Shaping a minibinder against the sporulation protein YabP

A phenylalanine on a beta strand is the most distinctive residue of this site, an aromatic ring among aliphatic, amide and acidic side chains. It belongs to the target, sporulation protein YabP from Halobacteroidaceae.

The target sequence, which may be one domain of the protein, is: MSKHQVRMDNRELLEIEGVIEVINFSDEQISLATELGPLLILGEDLNIQQLNLDNGELIVDGYINGLDYSQDDNGDGILSNLFK

The starting binder, a helical design of 71 residues, is: SREEAVALIQEALRARGFGMSDAQRRRLARQIVDQHGSPDEIARNAIRLARLGDEEAREFRRKIREALAND

Predicted complex (target, then binder):
Amino acid sequence: MSKHQVRMDNRELLEIEGVIEVINFSDEQISLATELGPLLILGEDLNIQQLNLDNGELIVDGYINGLDYSQDDNGDGILSNLFK
Amino acid sequence: SREEAVALIQEALRARGFGMSDAQRRRLARQIVDQHGSPDEIARNAIRLARLGDEEAREFRRKIREALAND
Repeated sequence: MSKHQVRMDNRELLEIEGVIEVINFSDEQISLATELGPLLILGEDLNIQQLNLDNGELIVDGYINGLDYSQDDNGDGILSNLFK
Repeated sequence: SREEAVALIQEALRARGFGMSDAQRRRLARQIVDQHGSPDEIARNAIRLARLGDEEAREFRRKIREALAND
């Protein structure tokens, strides 16, 4: 069973598990492949605070504007659940 | 040296073509070196991030081990 978890503090710190790969990274966007599909993180002044791809762990700091799972094959899924 | 390891990771990330500045690349490379305690962990994470092929990864791993042994 795949496991993917996202935890956010104050829209300034994002702790993510189940990360497979970092697809792209800039100060306004971080694009990830996760156990449950592609995830786009939108923000400002984004930085990777910790990275452990062996454990699938990523910690991002900055100002978080959005999390978007809908950009690829996934029209319904984790993103809709996170907002419920 | 740790600075040599940072430079090696920085070059691997540059070849990958992220939309990053040189400063951002160096910061991330530094984070990888500082976060992990062993040359193997450092190399493995950098290899996955930069998506190095098998041959490039083998050479990269060797270079990282040698760089960190010269501290």

All structures here are computed, and whether a change strengthens or weakens binding is a prediction that no measurement has checked.

In the starting model, binder helix 2 lies against target F25 and the stretch from N47 to L51, while helix 3 reaches target V22, L53 and D54. Each trial alters the incumbent, the best design so far, and every change names a binder residue.

Trial 1 makes L28F+N45Q. In helix 2, binder L28 rests against target F25 and I48; in helix 3, binder N45 hydrogen bonds to the backbone of target L53. The pair is expected to hurt greatly. The variant cannot be placed reliably on the target, so there are no contacts to show which change is responsible.

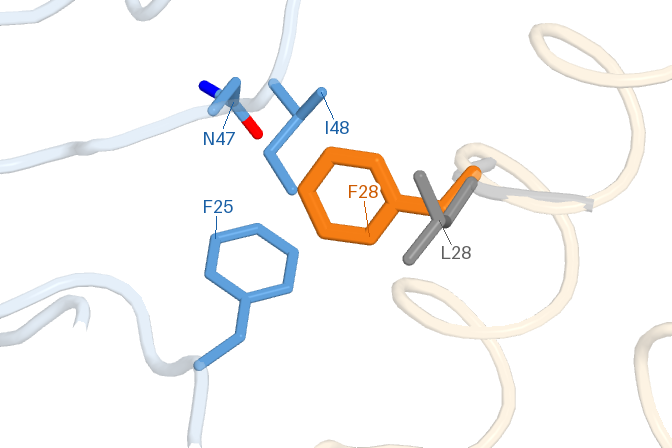
L28F overlaid on the incumbent's pose near target F25, N47 and I48, with the old side chain gray, the new one orange and target residues blue. Only one of the repeated predictions is pictured each time, with dashes for its possible hydrogen bonds; the discussion ignores those that don't recur across predictions.

Trial 2 makes Q24V+L28F+N45Q, adding a change at binder Q24, which grazes target S26 and D27 from helix 2. This too is expected to hurt badly. The binding mode is again uncertain, and valine at position 24 does not rescue the pair.

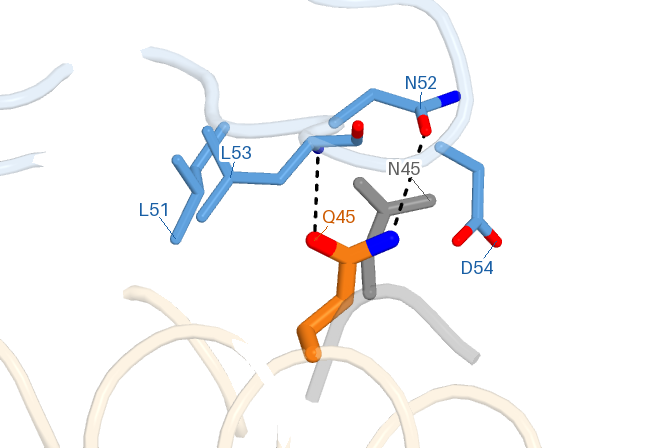
N45Q beside target L51, N52, L53 and D54.

Trial 3 makes R27F in helix 2, where the arginine lies against target N47 and hydrogen bonds to it. The change is expected to make little difference, and the starting design stays. The new ring touches target N47 and Q49, while binder R16 loses a hydrogen bond to the backbone of target V22. Added packing may roughly repay the lost polar contacts.

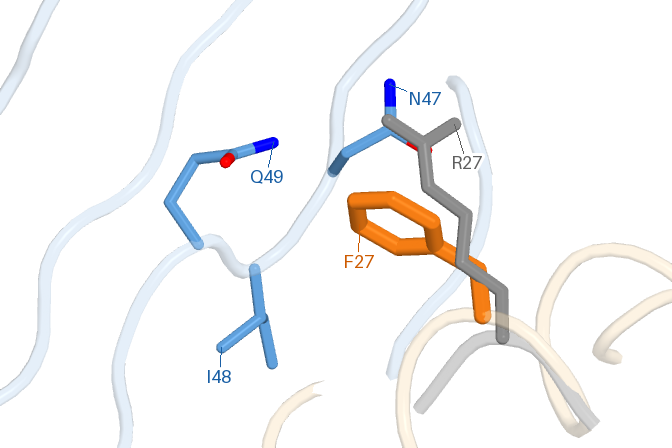
R27F with target N47, I48 and Q49.

Trial 4 makes F18I+L28F+Q31V. Binder F18, in a loop, touches target V22 and N24; in helix 2, L28 meets target F25 and I48, and Q31 meets target Q49. The set is expected to help and becomes the incumbent. Binder I18 only brushes target I23, but F28 reaches target L51 as well as F25 and I48, and V31 lies across target I48, Q49 and Q50. Binder Q24 also settles against target F25. Broader nonpolar packing along helix 2 plausibly explains the gain, though no single change can claim it. Since L28F also appears in trials 1 and 2, its accompanying changes evidently matter.

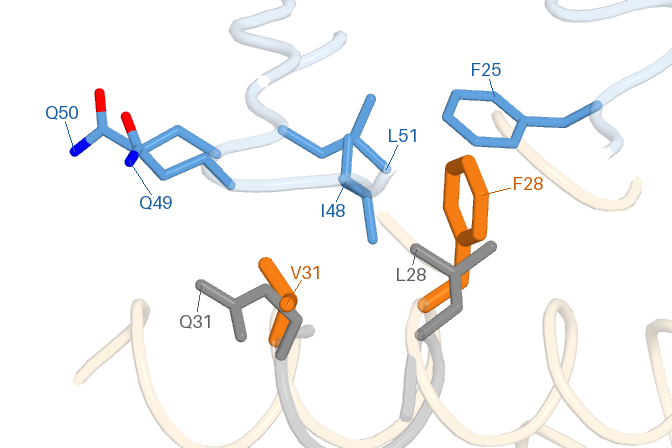
Q31V and L28F with target F25, I48, Q49, Q50 and L51.

Trial 5 makes K63R in helix 4, where the lysine has no lasting contact with the target. The expected effect is neutral, and the change is set aside. Arginine makes no lasting contact either, and keeping the same charge away from the interface probably alters little.

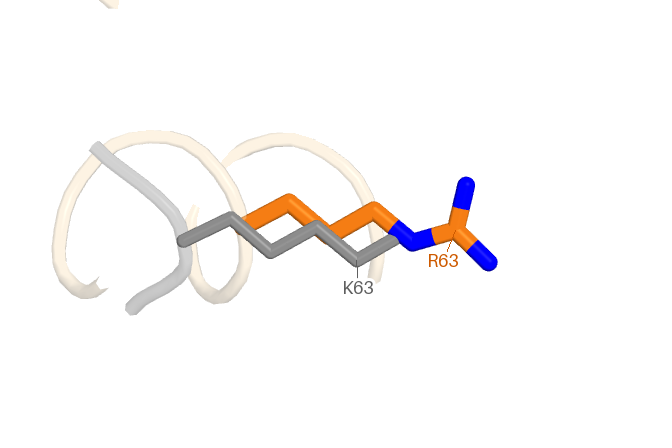
K63R, with no target residue near enough to draw.

Trial 6 makes R44L in helix 3, where the arginine lies against target D54 and forms a salt bridge with it. This single change is expected to hurt severely, and no dependable complex emerges. Leucine cannot pair with a carboxylate, which suggests that the salt bridge helps anchor helix 3.

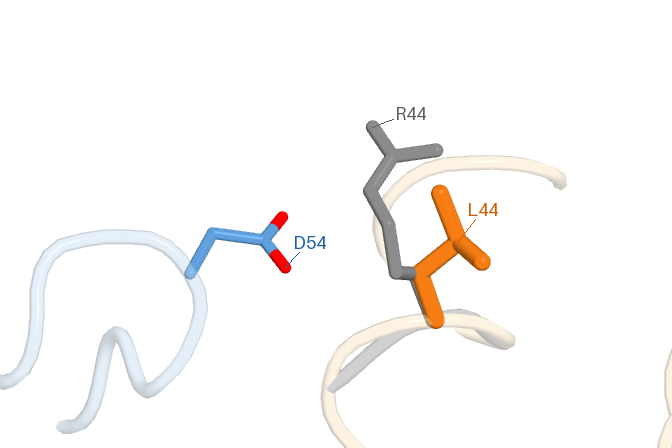
R44L overlaid on the incumbent's pose beside target D54.

Trial 7 makes S21D+Q24D+F28Y. Binder S21, in a loop, has no stable target partner; Q24 touches target F25 and hydrogen bonds to target D27; F28 sits against target F25, I48 and L51. The combination is expected to hurt greatly, leaving the binder's placement unresolved. New negative charges may repel target D27, and a tyrosine hydroxyl may be costly to bury among nonpolar groups, but these effects cannot be separated.

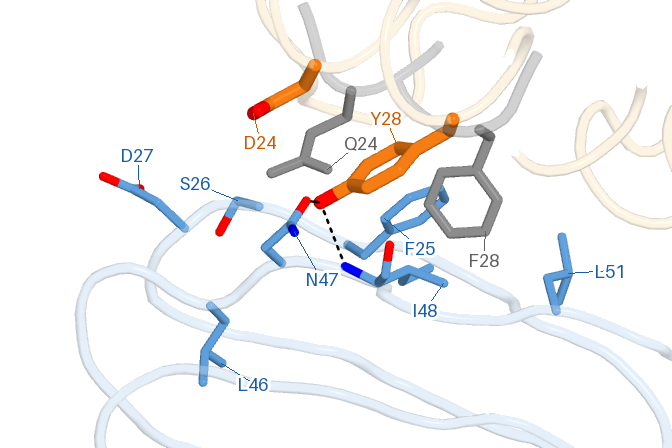
F28Y and Q24D among target F25, D27, I48, L51 and their neighbors.

Trial 8 makes R48Q in helix 3, where the arginine rests on target L53 and hydrogen bonds to its backbone. Binding is expected to stay about level, so the incumbent stands. Glutamine still touches target L53 and now hydrogen bonds to the backbone and side chain of target D54. One polar arrangement appears to substitute for another.

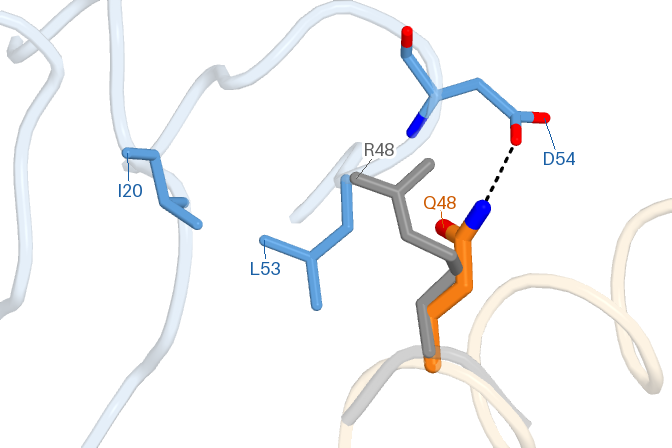
R48Q with target I20, L53 and D54.

Trial 9 makes N45Q+K63R. Binder N45 hydrogen bonds to the backbone of target L53, while K63 lies away from the interface. The pair is expected to help, and both changes are carried forward. Binder Q45 keeps the backbone bond, lies against target N52 and adds hydrogen bonds to target N52 and D54; binder R63 remains without a partner. Because K63R alone is neutral on the same incumbent, N45Q is the likely cause, its extra methylene perhaps bringing the amide within reach of more polar groups. The design now holds both changes from trial 1, so a pair rejected in one background can serve in another.

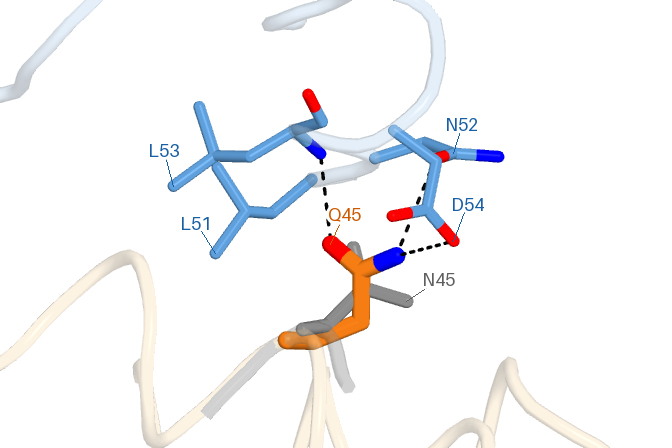
N45Q with target residues L51 through D54.

Trial 10 makes Q24V+R48L+A57S. In the current model, binder Q24 touches target F25 and hydrogen bonds to target D27 and the backbone of target L46. Binder R48 lies against target L53 and D54, bonding to the backbone of the former and forming a salt bridge with the latter. Binder A57, in helix 4, has no regular target contact. The set is expected to help and gives the new incumbent. Binder V24 stays against target F25 and L48 against target L53 and D54, without the polar bonds, while S57 remains off the interface. Exposed polar bonds compete with water, so nonpolar cover may be worth more here, although the contribution of each change is unknown.

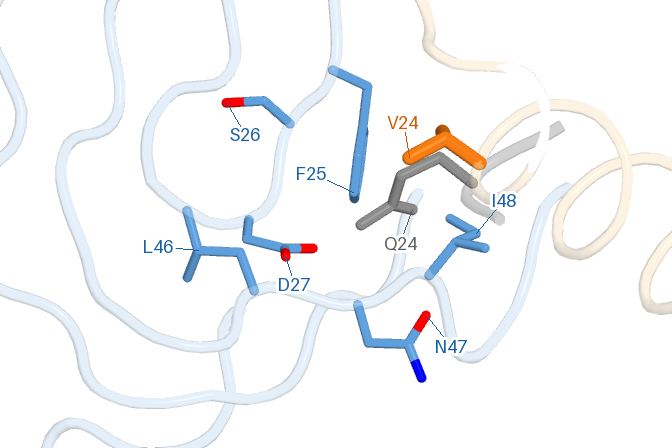
Q24V near target F25, S26, D27 and L46 through I48.

Trial 11 makes R44I+L49K in helix 3. Binder R44 pairs with target D54, and L49 nestles against target V22 and L53. Together the changes are expected to hurt severely, and the model offers no trustworthy bound arrangement. Losing the salt bridge may be enough, as trial 6 suggests, and placing lysine among nonpolar side chains could add to the cost.

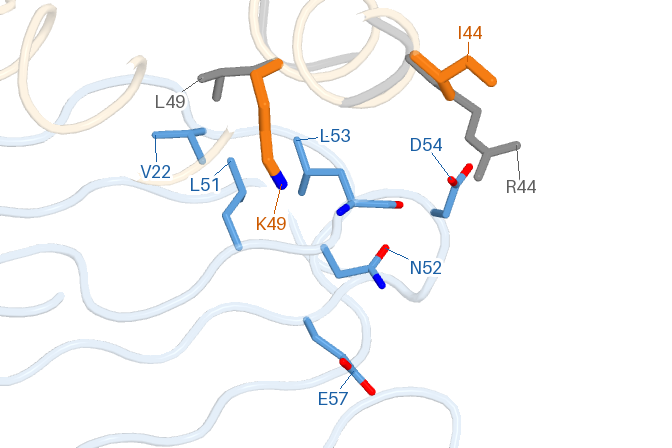
L49K and R44I overlaid on the incumbent's pose near target V22, L51 through D54, and E57.

Trial 12 makes F28M+Q45M. Binder F28 contacts target F25, I48 and L51, while Q45 hydrogen bonds to target N52, D54 and the L53 backbone. The two methionines are expected to hurt a great deal, and their contacts cannot be read with confidence. Methionine has neither a rigid ring nor an amide, so poorer packing, lost hydrogen bonds or both may be to blame.

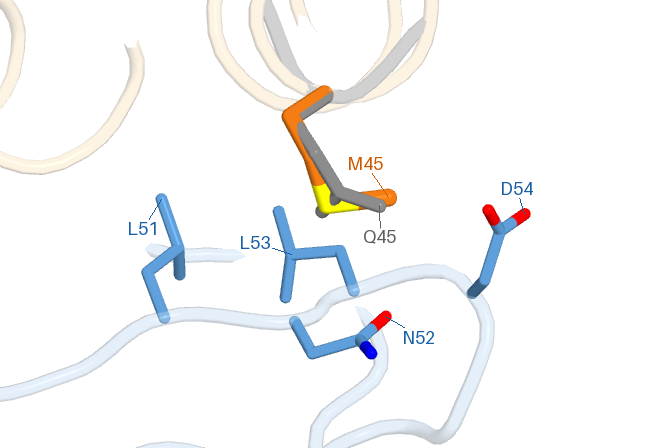
Q45M overlaid on the incumbent's pose beside target L51, N52, L53 and D54.

Trial 13 makes I18F+R44L+L48W. Binder I18 skims target V22 and I23, R44 forms its salt bridge with target D54, and L48 covers target L53 and D54. This set is expected to hurt heavily, with no settled position for the binder. R44L is already damaging alone in an earlier background, so the result says little about the restored phenylalanine or the bulky tryptophan.

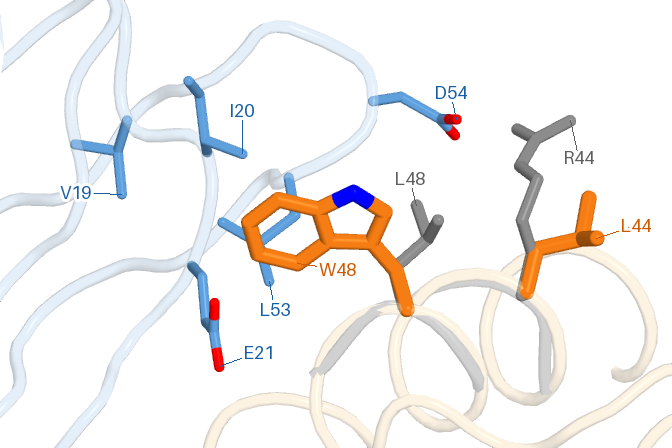
L48W and R44L overlaid on the incumbent's pose near target V19, I20, E21, L53 and D54.

Trial 14 makes A12L in helix 1, where the alanine has no persistent target contact. The change is expected to help and joins the incumbent. Leucine has no such contact either, so the interface does not explain the gain. Better packing within the binder is one possibility.

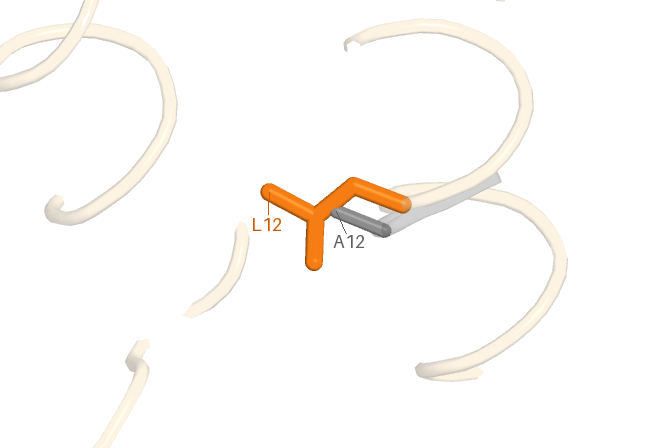
A12L, with no target residue close enough to show.

Trial 15 makes I9L, also at a helix 1 position without a stable target partner. The change is expected to hurt and is dropped. Binder L9 stays off the interface, and binder L49 gains contact with target L51, which does not account for a loss. The altered branching may disturb the binder's own packing.

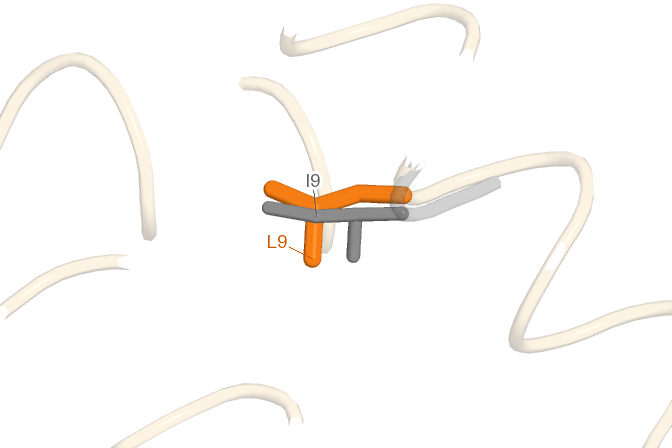
I9L, with no target residue in drawing range.

Trial 16 makes F28V+L49I. Binder F28 lies against target F25, I48 and L51, and L49 against target V22 and L53. The pair is expected to hurt greatly, and no reliable complex is predicted. Both replacements are nonpolar, but valine is much shorter than phenylalanine, and both new residues branch at the beta carbon, which alters their fit and tends to suit helices less well. Either change could be responsible.

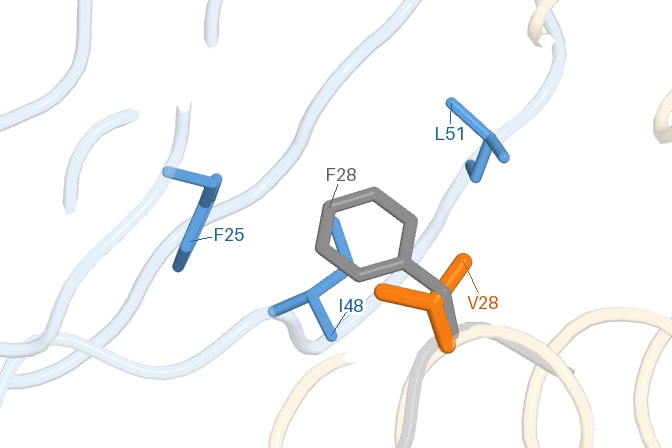
F28V overlaid on the incumbent's pose beside target F25, I48 and L51.

The best design overall is the incumbent from trial 14, carrying A12L+F18I+Q24V+L28F+Q31V+N45Q+R48L+A57S+K63R. Together these changes are expected to help greatly relative to the start, and the interface is predicted with confidence.

Its sequence is: SREEAVALIQELLRARGIGMSDAVRRRFARVIVDQHGSPDEIARQAILLARLGDEESREFRRRIREALAND

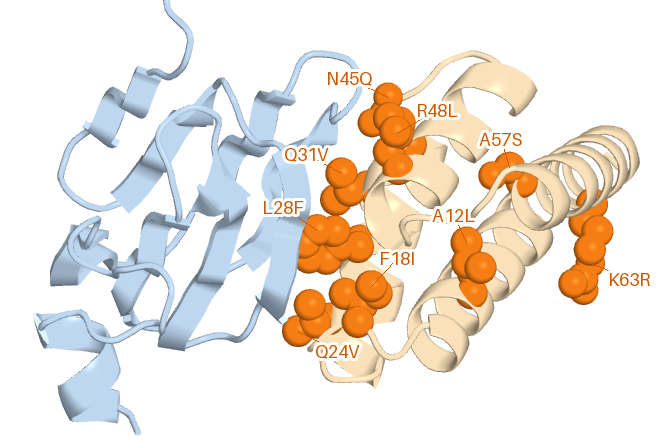
The whole final complex, with the target pale blue, the binder pale orange and side chains that differ from the start as orange spheres.

For this target, the predictions favor a nonpolar face on helix 2. Phenylalanine at binder position 28 covers target F25, I48 and L51, supported by binder M20 and V24 on target F25, V31 on target Q49 and Q50, and I32 on target L51. That phenylalanine is favored only in designs that also carry I18 and V31. Around this patch, binder G19, R27, Q35 and H36 hydrogen bond to the target backbone.

In and just beyond helix 3, the predictions favor mixed chemistry: arginine at binder position 44 for target D54, glutamine at 45 for target N52 and the L53 backbone, and leucines at 48 and 49 against target L53, though 48 also tolerates arginine or glutamine. Binder R51 pairs with target E21 but is untested. Away from the interface, leucine is preferred at binder position 12 and isoleucine at 9.

The clearest thing to avoid is a nonpolar replacement for binder R44. On the weaker evidence of combined changes, the predictions also disfavor tyrosine, methionine or valine at binder position 28, aspartates at 21 and 24, methionine at 45, and lysine or isoleucine at 49.